# Shaping a minibinder against an SRPBCC family protein

The target is an SRPBCC family protein from unclassified Caldilineaceae.

Target sequence: MQASASTFIQASRNRAWSVFTDTSAWPAWYDGIRHAAWVEGKPWADGSMLRLDSRWGVLLACVRLAAEPSMAVIEVRIWSSTAVLVFEVEDSVGGCQAKVRETWHGPAAWLGPITHPARTEKLTRAMAAFRHCAEAL

Starting minibinder sequence: MSEKDRIVKDYGENLFEAAFDLQKFSMSGDVEGLKRLQDRIKRLYELAVEQGKSKQRIEDILVAYNKMSKLISMVEKRNAAQ

Predicted starting complex, target first:
Amino acid sequence: MQASASTFIQASRNRAWSVFTDTSAWPAWYDGIRHAAWVEGKPWADGSMLRLDSRWGVLLACVRLAAEPSMAVIEVRIWSSTAVLVFEVEDSVGGCQAKVRETWHGPAAWLGPITHPARTEKLTRAMAAFRHCAEAL
Amino acid sequence: MSEKDRIVKDYGENLFEAAFDLQKFSMSGDVEGLKRLQDRIKRLYELAVEQGKSKQRIEDILVAYNKMSKLISMVEKRNAAQ
Repeated sequence: MQASASTFIQASRNRAWSVFTDTSAWPAWYDGIRHAAWVEGKPWADGSMLRLDSRWGVLLACVRLAAEPSMAVIEVRIWSSTAVLVFEVEDSVGGCQAKVRETWHGPAAWLGPITHPARTEKLTRAMAAFRHCAEAL
Repeated sequence: MSEKDRIVKDYGENLFEAAFDLQKFSMSGDVEGLKRLQDRIKRLYELAVEQGKSKQRIEDILVAYNKMSKLISMVEKRNAAQ
């Protein structure tokens, strides 16, 4: 199951990257995240681990790739389900274009026929809030 | 808003919660919890048939239902072996 959203941001690609990689700010734009803390490795290094306290439970996220200032790949495992988040940003006339793609594998993905339209809507709302944070300076 | 739209909206807004529920129920052997999740899929299937949704949409819901049945059977077998 895969869902994605994108937004144009009237800010530089580096600004958008700085907002995304400042994990302490994630509660401001990603609904459901209450707190984020690095628990293993150097922040954003391959294999570094981020603890996310969410309204759903505690998530342990692993950085698969961080290619500043363009792309980050994060993997979250919940039992035998996996969510892979890909964040991308590229220069565009007047600012940048940011995109998020979320891919689910395992038991949670089996619910995709039920959840896909709502998941796309939530990603769209999260990207709109992210844009606001990035544009606010 | 139809019952189908509410089921899809509510569950979709809690996809991470559904993933945590799947973990919790499966690891604890809570077959009744898994059956409650599967019953939401069954209600969506019944509404989709009643409303004359596409064959592909109905098949996708049925595939989800059948995968949940396999998970429930696996957990039942694990419970019996403990």

All structures and outcomes described here are computed predictions, and none is an experimental measurement.

## Helices 2 and 4 against the target's tryptophans

The starting design is our template for round 1, which swaps leucine 15 to methionine, glutamate 17 to glutamine and phenylalanine 20 to leucine. Together they are expected to make little difference, so the template stays. On binder helix 2, Met15 keeps the leucine's partners and adds the target's Ala108, while Gln17 lies against target Trp56 as the glutamate does. The smaller Leu20 holds on to target Trp56, Leu59 and Ile78 but lets go of Gly57 and Val58.

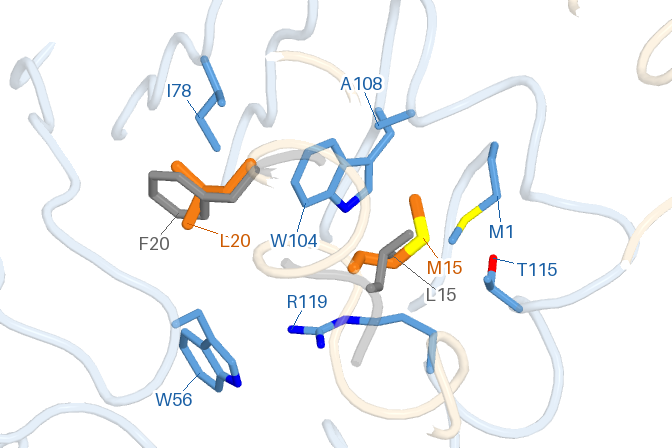
Leucine 15 to methionine and phenylalanine 20 to leucine near target Trp56, Ile78 and Trp104, with old side chains gray, new ones orange and target residues blue. Throughout, dashed lines are the polar contacts of just the one model drawn; the text goes by what most predictions agree on, which may be fewer bonds.

Round 2 takes phenylalanine 16 to tryptophan, arginine 57 to histidine and aspartate 60 to alanine. The predicted effect is neutral, and none is kept. The binder's Trp16 hydrogen bonds to target Tyr30 and reaches Val76, Ala83 and Leu85, though it loses Arg119. On helix 4, His57 lacks the arginine's hydrogen bond to the backbone of target Pro113, and Ala60 only grazes the surface. Gains on one helix may offset losses on the other.

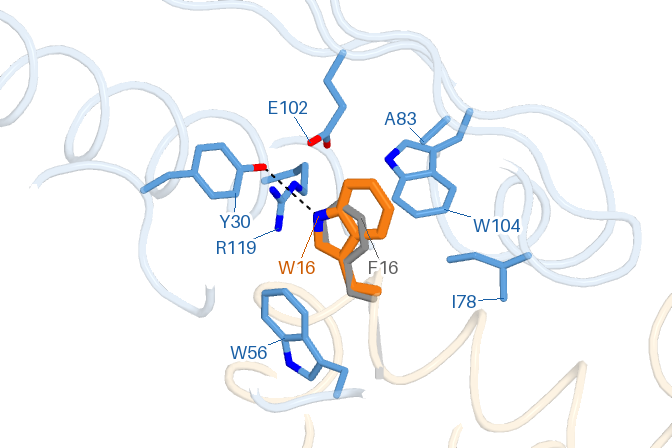
Phenylalanine 16 to tryptophan among target Tyr30, Trp56, Ile78, Ala83 and Trp104.

In round 3 the swap is lysine 67 to asparagine. It is expected to hurt badly and is dropped. In the template, Lys67 on helix 4 rests against target Trp110; with asparagine, the binder can no longer be placed reliably. A lysine's long aliphatic stem suits an indole face, and the starting interface may have too little grip elsewhere to tolerate a shorter side chain.

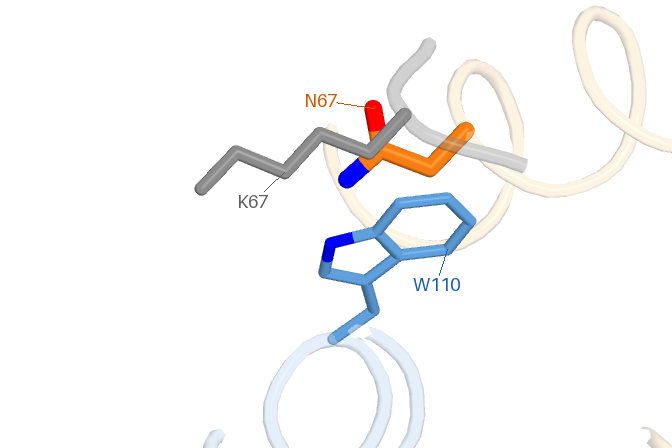
Lysine 67 to asparagine beside target Trp110.

Round 4 combines glutamate 17 to glutamine, alanine 18 to phenylalanine and lysine 67 to asparagine. This set is expected to help, and all three swaps enter the template. Where the binder's Ala18 hardly reaches target Leu111, Phe18 sits against both Leu111 and Ala108. Binder Asn67 meets target Trp110, now joined by its neighbour Met68, while Gln17 eases away from target Trp56 and binder Ala19 loses target Trp104. Covering a hydrophobic patch with the new ring plausibly makes Asn67 affordable, although this round cannot divide the credit.

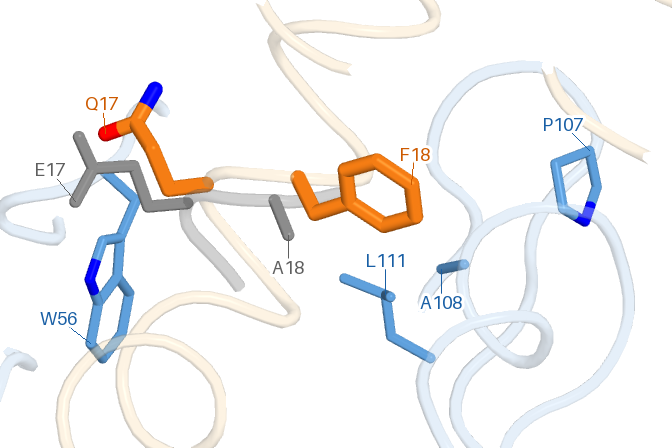
Alanine 18 to phenylalanine and glutamate 17 to glutamine, with target Trp56, Pro107, Ala108 and Leu111.

Round 5 changes isoleucine 61 to threonine, alanine 64 to methionine and asparagine 67 to aspartate. The trio is expected to hurt severely, and the template stands. These helix 4 positions face the target's hydrophobic Trp110, Leu111 and Ile114, and the variant has no dependable bound structure to inspect. Added polarity, crowding and a charge beside the indole are all possible causes.

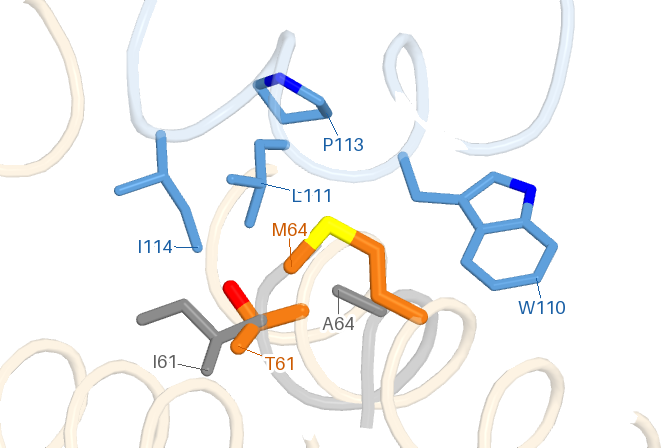
Alanine 64 to methionine and isoleucine 61 to threonine, opposite target Trp110, Leu111, Pro113 and Ile114.

## The Ile78 strand and the Pro113 helix

Phenylalanine 20 to leucine comes alone in round 6. No real change is expected, so Phe20 stays. Leucine reaches the same target residues as the ring, namely Trp56, Gly57, Leu59 and Ile78, and the binder's Leu15 picks up target Arg119. This patch seems to accept a hydrophobic side chain whether or not it is aromatic.

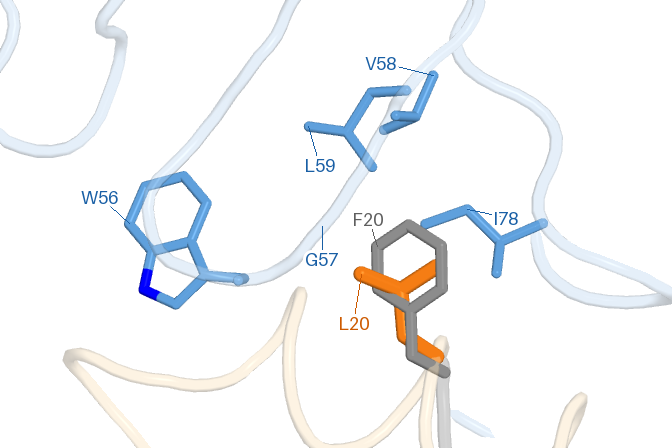
Phenylalanine 20 to leucine against target Trp56, Gly57, Val58, Leu59 and Ile78.

Round 7 swaps phenylalanine 18 to methionine, glutamine 23 to asparagine and leucine 71 to glutamate. These are expected to hurt a great deal and are discarded. The variant finds no convincing position on the target, so only the old contacts can guide us. The template's Gln23 lies against target Ile78 and Trp79 and hydrogen bonds to the Trp79 backbone, which a shorter amide may not reach. The other swaps remove the ring over target Leu111 and put a carboxylate where leucine meets target Trp110, so any of them could contribute.

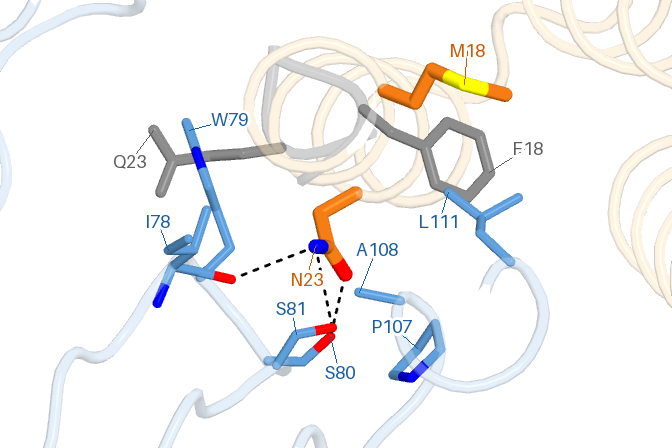
Glutamine 23 to asparagine and phenylalanine 18 to methionine, with target Ile78, Trp79, Ala108 and Leu111.

Round 8, aspartate 60 to tyrosine, is expected to hurt, and the aspartate remains. Both side chains lean on target Pro113, and in the variant the binder's Ala64 also settles against target Trp110. The ring finds no new partner, but the contacts do not explain the setback.

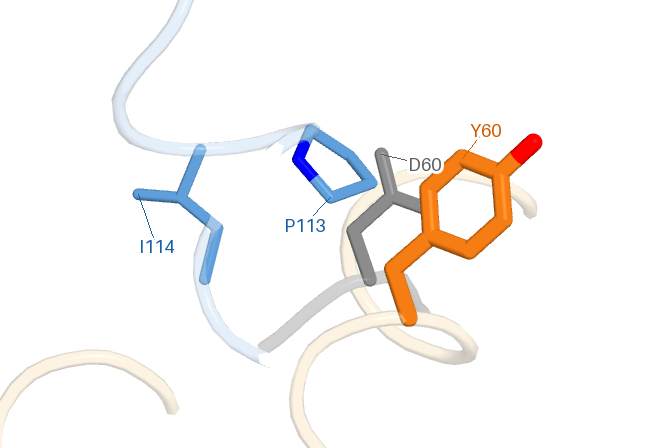
Aspartate 60 to tyrosine beside target Pro113 and Ile114.

## The hydrophobic surface around Trp104

For round 9 the swap is leucine 15 to glutamate. It is expected to hurt sharply and is not kept. The template's Leu15 sits against target Trp104, and with glutamate there is no trustworthy model of the complex. The likely problem is the cost of stripping water from a carboxylate to bury it against a nonpolar surface.

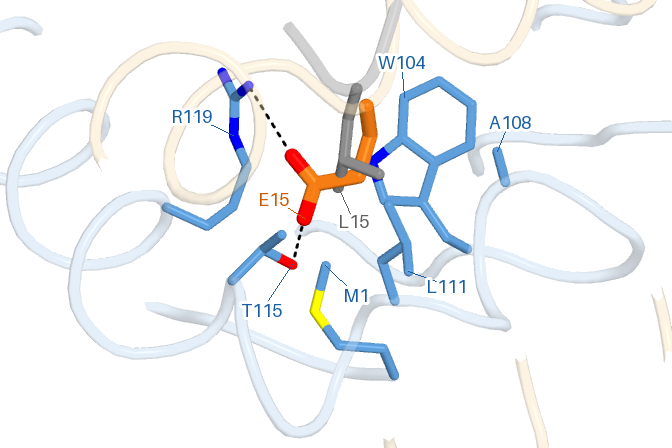
Leucine 15 to glutamate among target Met1, Trp104, Leu111, Thr115 and Arg119.

Round 10 turns phenylalanine 16 to tyrosine, with essentially no change expected and no update to the template. Tyrosine keeps the contacts with target Trp56, Leu59, Ile78 and Trp104 and adds Ala83. Taken with the tryptophan of round 2, this suggests a pocket that accommodates various aromatic rings without clearly rewarding extra reach.

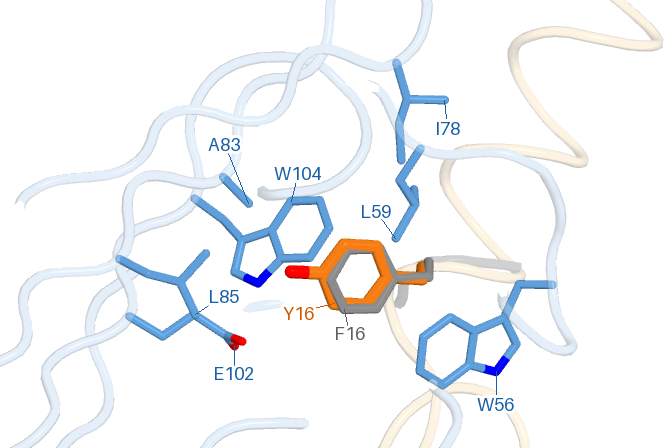
Phenylalanine 16 to tyrosine among target Trp56, Leu59, Ile78, Ala83 and Trp104.

Round 11 brings phenylalanine 20 to valine, serine 26 to alanine and alanine 64 to valine. The combination is expected to hurt greatly and is set aside. How this variant would sit is uncertain. Valine may be too short to cover target Trp56, Leu59 and Ile78 as phenylalanine and leucine do, and its branched beta carbon is a poor fit for either binder helix. The swap at binder Ser26 also alters a contact with target Trp79, so no single cause stands out.

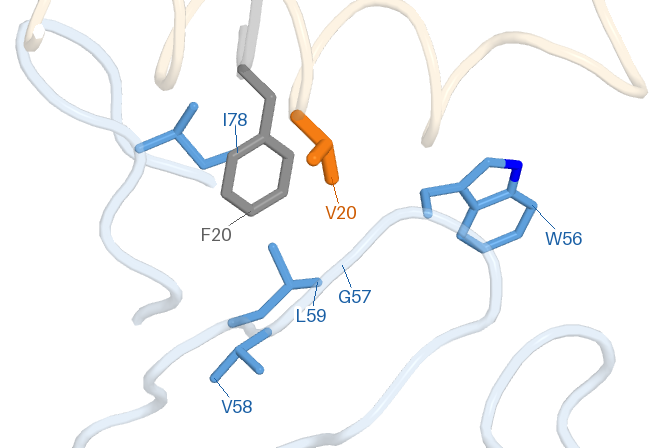
Phenylalanine 20 to valine, with target Trp56, Gly57, Val58, Leu59 and Ile78.

In round 12, phenylalanine 18 to tryptophan is expected neither to help nor to hurt, and Phe18 is retained. Either ring covers target Ala108 and Leu111. Elsewhere, binder Ala64 gains target Trp110, while binder Glu13 loses its salt bridge to target Arg125. Phenylalanine appears large enough for this patch already.

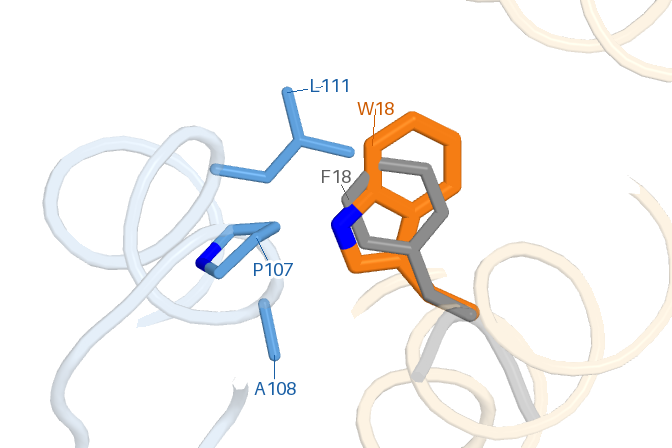
Phenylalanine 18 to tryptophan beside target Pro107, Ala108 and Leu111.

Round 13 makes the single swap of leucine 15 to methionine. The prediction is about level with the template, which stays. Methionine keeps target Trp104 and extends to the target's Met1 and Arg119. Set beside the glutamate result, this implies that nonpolar character matters more here than exact shape.

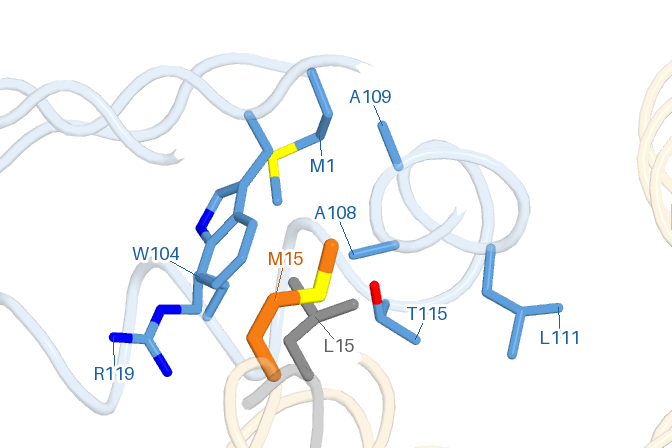
Leucine 15 to methionine among target Met1, Trp104, Thr115 and Arg119.

Round 14 swaps phenylalanine 16 to isoleucine, phenylalanine 20 to methionine and arginine 57 to methionine. The set is expected to hurt and goes no further. Binder Ile16 loses target Ile78, and Met20 loses target Trp56. The binder's Met57 still touches target Ile114 but cannot make the arginine's hydrogen bond to its backbone, and the salt bridge to target Arg125 also goes. New contacts from binder Leu15 to target Arg119 and from binder Ala64 to target Trp110 apparently fail to compensate.

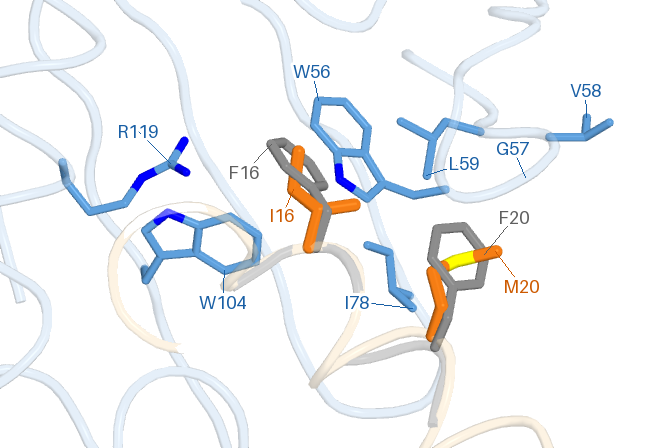
Phenylalanine 16 to isoleucine and phenylalanine 20 to methionine, with target Trp56, Leu59, Ile78 and Trp104.

## Helix 1 and the rim near Trp56

Round 15 returns glutamine 17 to glutamate. This is expected to leave things much as they are, so Gln17 stays. Both residues merely brush target Trp56. Binder Leu15 gains target Thr115 and Arg119, binder Ala64 gains target Trp110, and the bridge to target Arg125 is lost. Gln17 thus looks dispensable to the gain in round 4, which points toward Phe18, alone or together with Asn67.

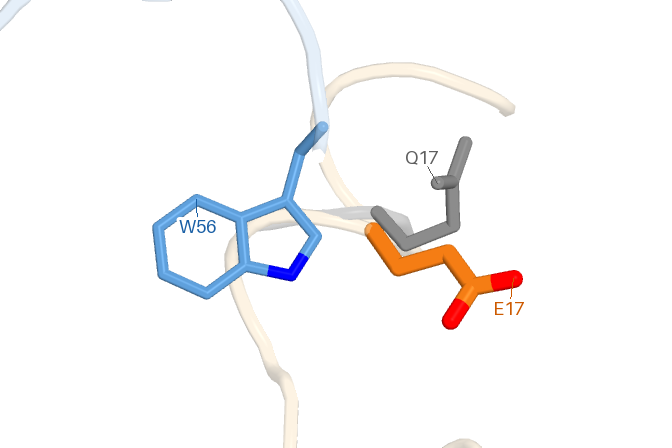
Glutamine 17 to glutamate beside target Trp56.

Round 16 takes glutamate 13 to leucine, glutamine 23 to phenylalanine and methionine 68 to valine. Together they are expected to hurt, and none is adopted. Leu13 gives up the salt bridge with target Arg125 and only skims target Ile114 and Thr115. Phe23 still meets target Trp79 but loses both the backbone hydrogen bond and target Ile78, while Val68 stays on target Trp110. Binder Leu15 and Phe20 spread their contacts, but binder Tyr11 leaves target Leu111. Trading directed polar interactions for hydrophobic ones may be the cost.

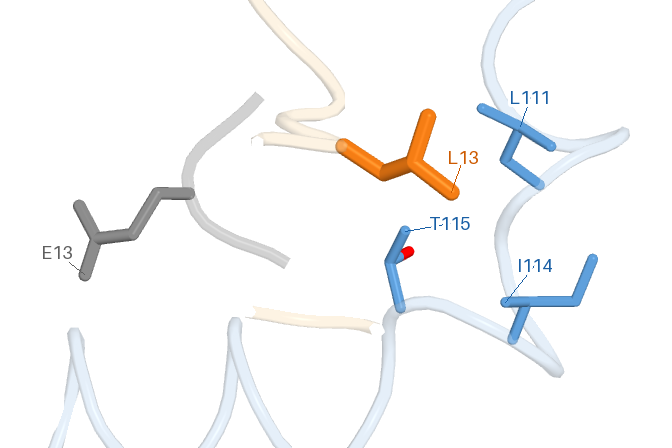
Glutamate 13 to leucine near target Leu111, Ile114 and Thr115, with the old binder overlaid on the new pose.

Tyrosine 11 to phenylalanine is the swap in round 17. It is expected to help and joins the template. Either ring on helix 1 lies against target Leu111, but now binder Val8 also meets target Ile114 and binder Leu15 meets target Arg119. Removing the hydroxyl may let this end of the binder settle more comfortably on a nonpolar surface.

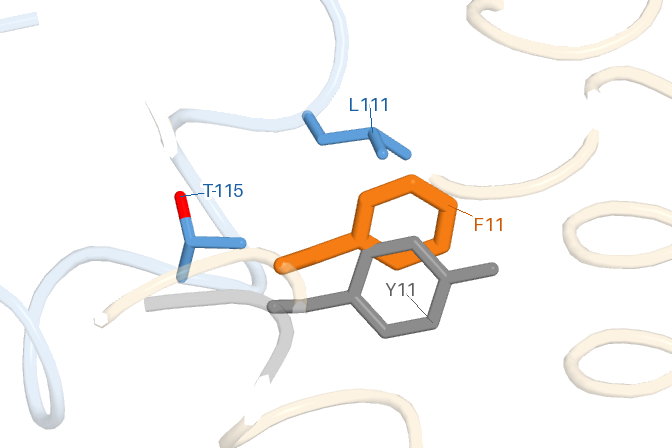
Tyrosine 11 to phenylalanine beside target Leu111 and Thr115.

Round 18 changes asparagine 14 to phenylalanine, which is expected to hurt badly, so the asparagine stays. From the loop between binder helices 1 and 2, Asn14 touches target Trp56 and hydrogen bonds to it, whereas Phe14 lies against target Leu111. Binder Glu13 switches its salt bridge from target Arg125 to Lys122, binder Phe16 trades target Ala83 for Arg119, and binder Val8 leaves target Ile114. These shifts suggest that the small polar residue helps set the register of the surrounding interface.

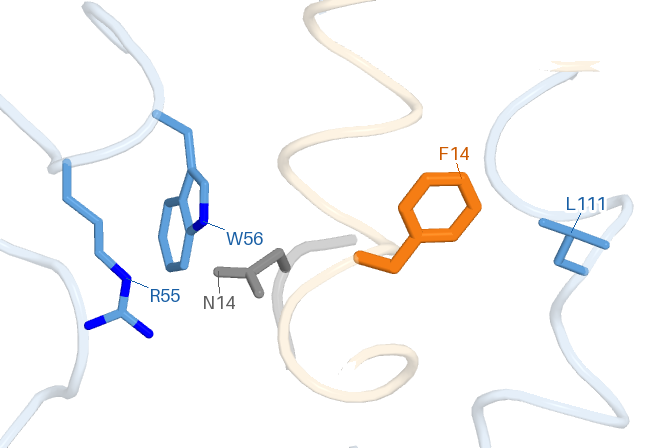
Asparagine 14 to phenylalanine, with target Arg55, Trp56 and Leu111.

Round 19 applies phenylalanine 20 to leucine to the current template. Here the swap is expected to help, and it is kept. Leu20 retains target Trp56, Gly57, Leu59 and Ile78 and loses Val58, while binder Glu13 comes close to the similarly charged target Asp31. Neither change explains a gain. Since the same swap is neutral in round 6, its value may depend on Phe11 being present.

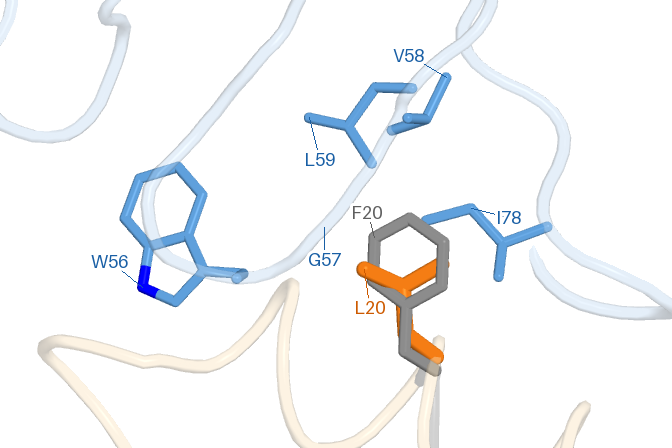
Phenylalanine 20 to leucine beside target Trp56, Gly57, Val58, Leu59 and Ile78.

## The whole interface

The best design is the template from round 19, predicted to be far better than the start and modelled with a confident interface. It carries tyrosine 11 to phenylalanine, glutamate 17 to glutamine, alanine 18 to phenylalanine, phenylalanine 20 to leucine and lysine 67 to asparagine.

Final sequence: MSEKDRIVKDFGENLFQFALDLQKFSMSGDVEGLKRLQDRIKRLYELAVEQGKSKQRIEDILVAYNNMSKLISMVEKRNAAQ

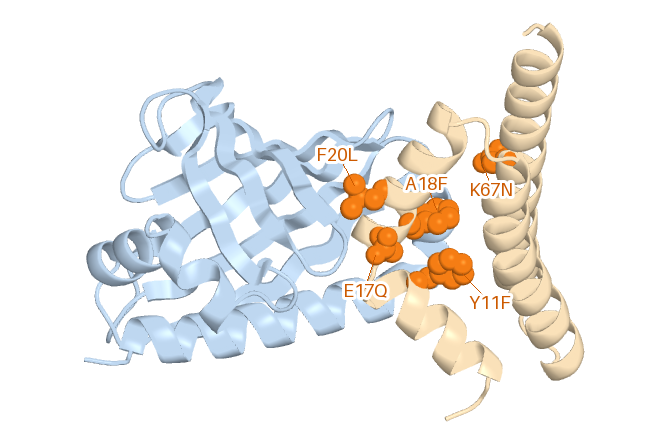
The final complex, with the target pale blue, the binder pale orange and side chains that differ from the start as orange spheres.

The predictions favor a binder whose helix 2 presents a broad hydrophobic face. That means leucine or methionine at position 15 against target Trp104, an aromatic ring at 16 among target Trp56, Leu59, Ile78 and Trp104, and phenylalanine or tryptophan at 18 over target Ala108 and Leu111. At binder position 20, leucine matches or betters phenylalanine, depending on context. On helix 1, phenylalanine is preferred to tyrosine at 11, while helix 4 supplies largely nonpolar cover for target Trp110 and Ile114 through Ile61, Met68 and Leu71.

At the edges, the predictions favor keeping hydrogen bonds from binder Asn14 to target Trp56 and, on evidence from combined swaps only, from binder Gln23 to the backbone of target Trp79. The salt bridge to target Arg125 appears more expendable. They argue against a negative charge at binder position 15, a bulky ring at 14 or 60, and asparagine at 67 without support elsewhere. With less certainty, they also disfavor beta-branched residues at 16 and 20 and new carboxylates facing the target's Trp110.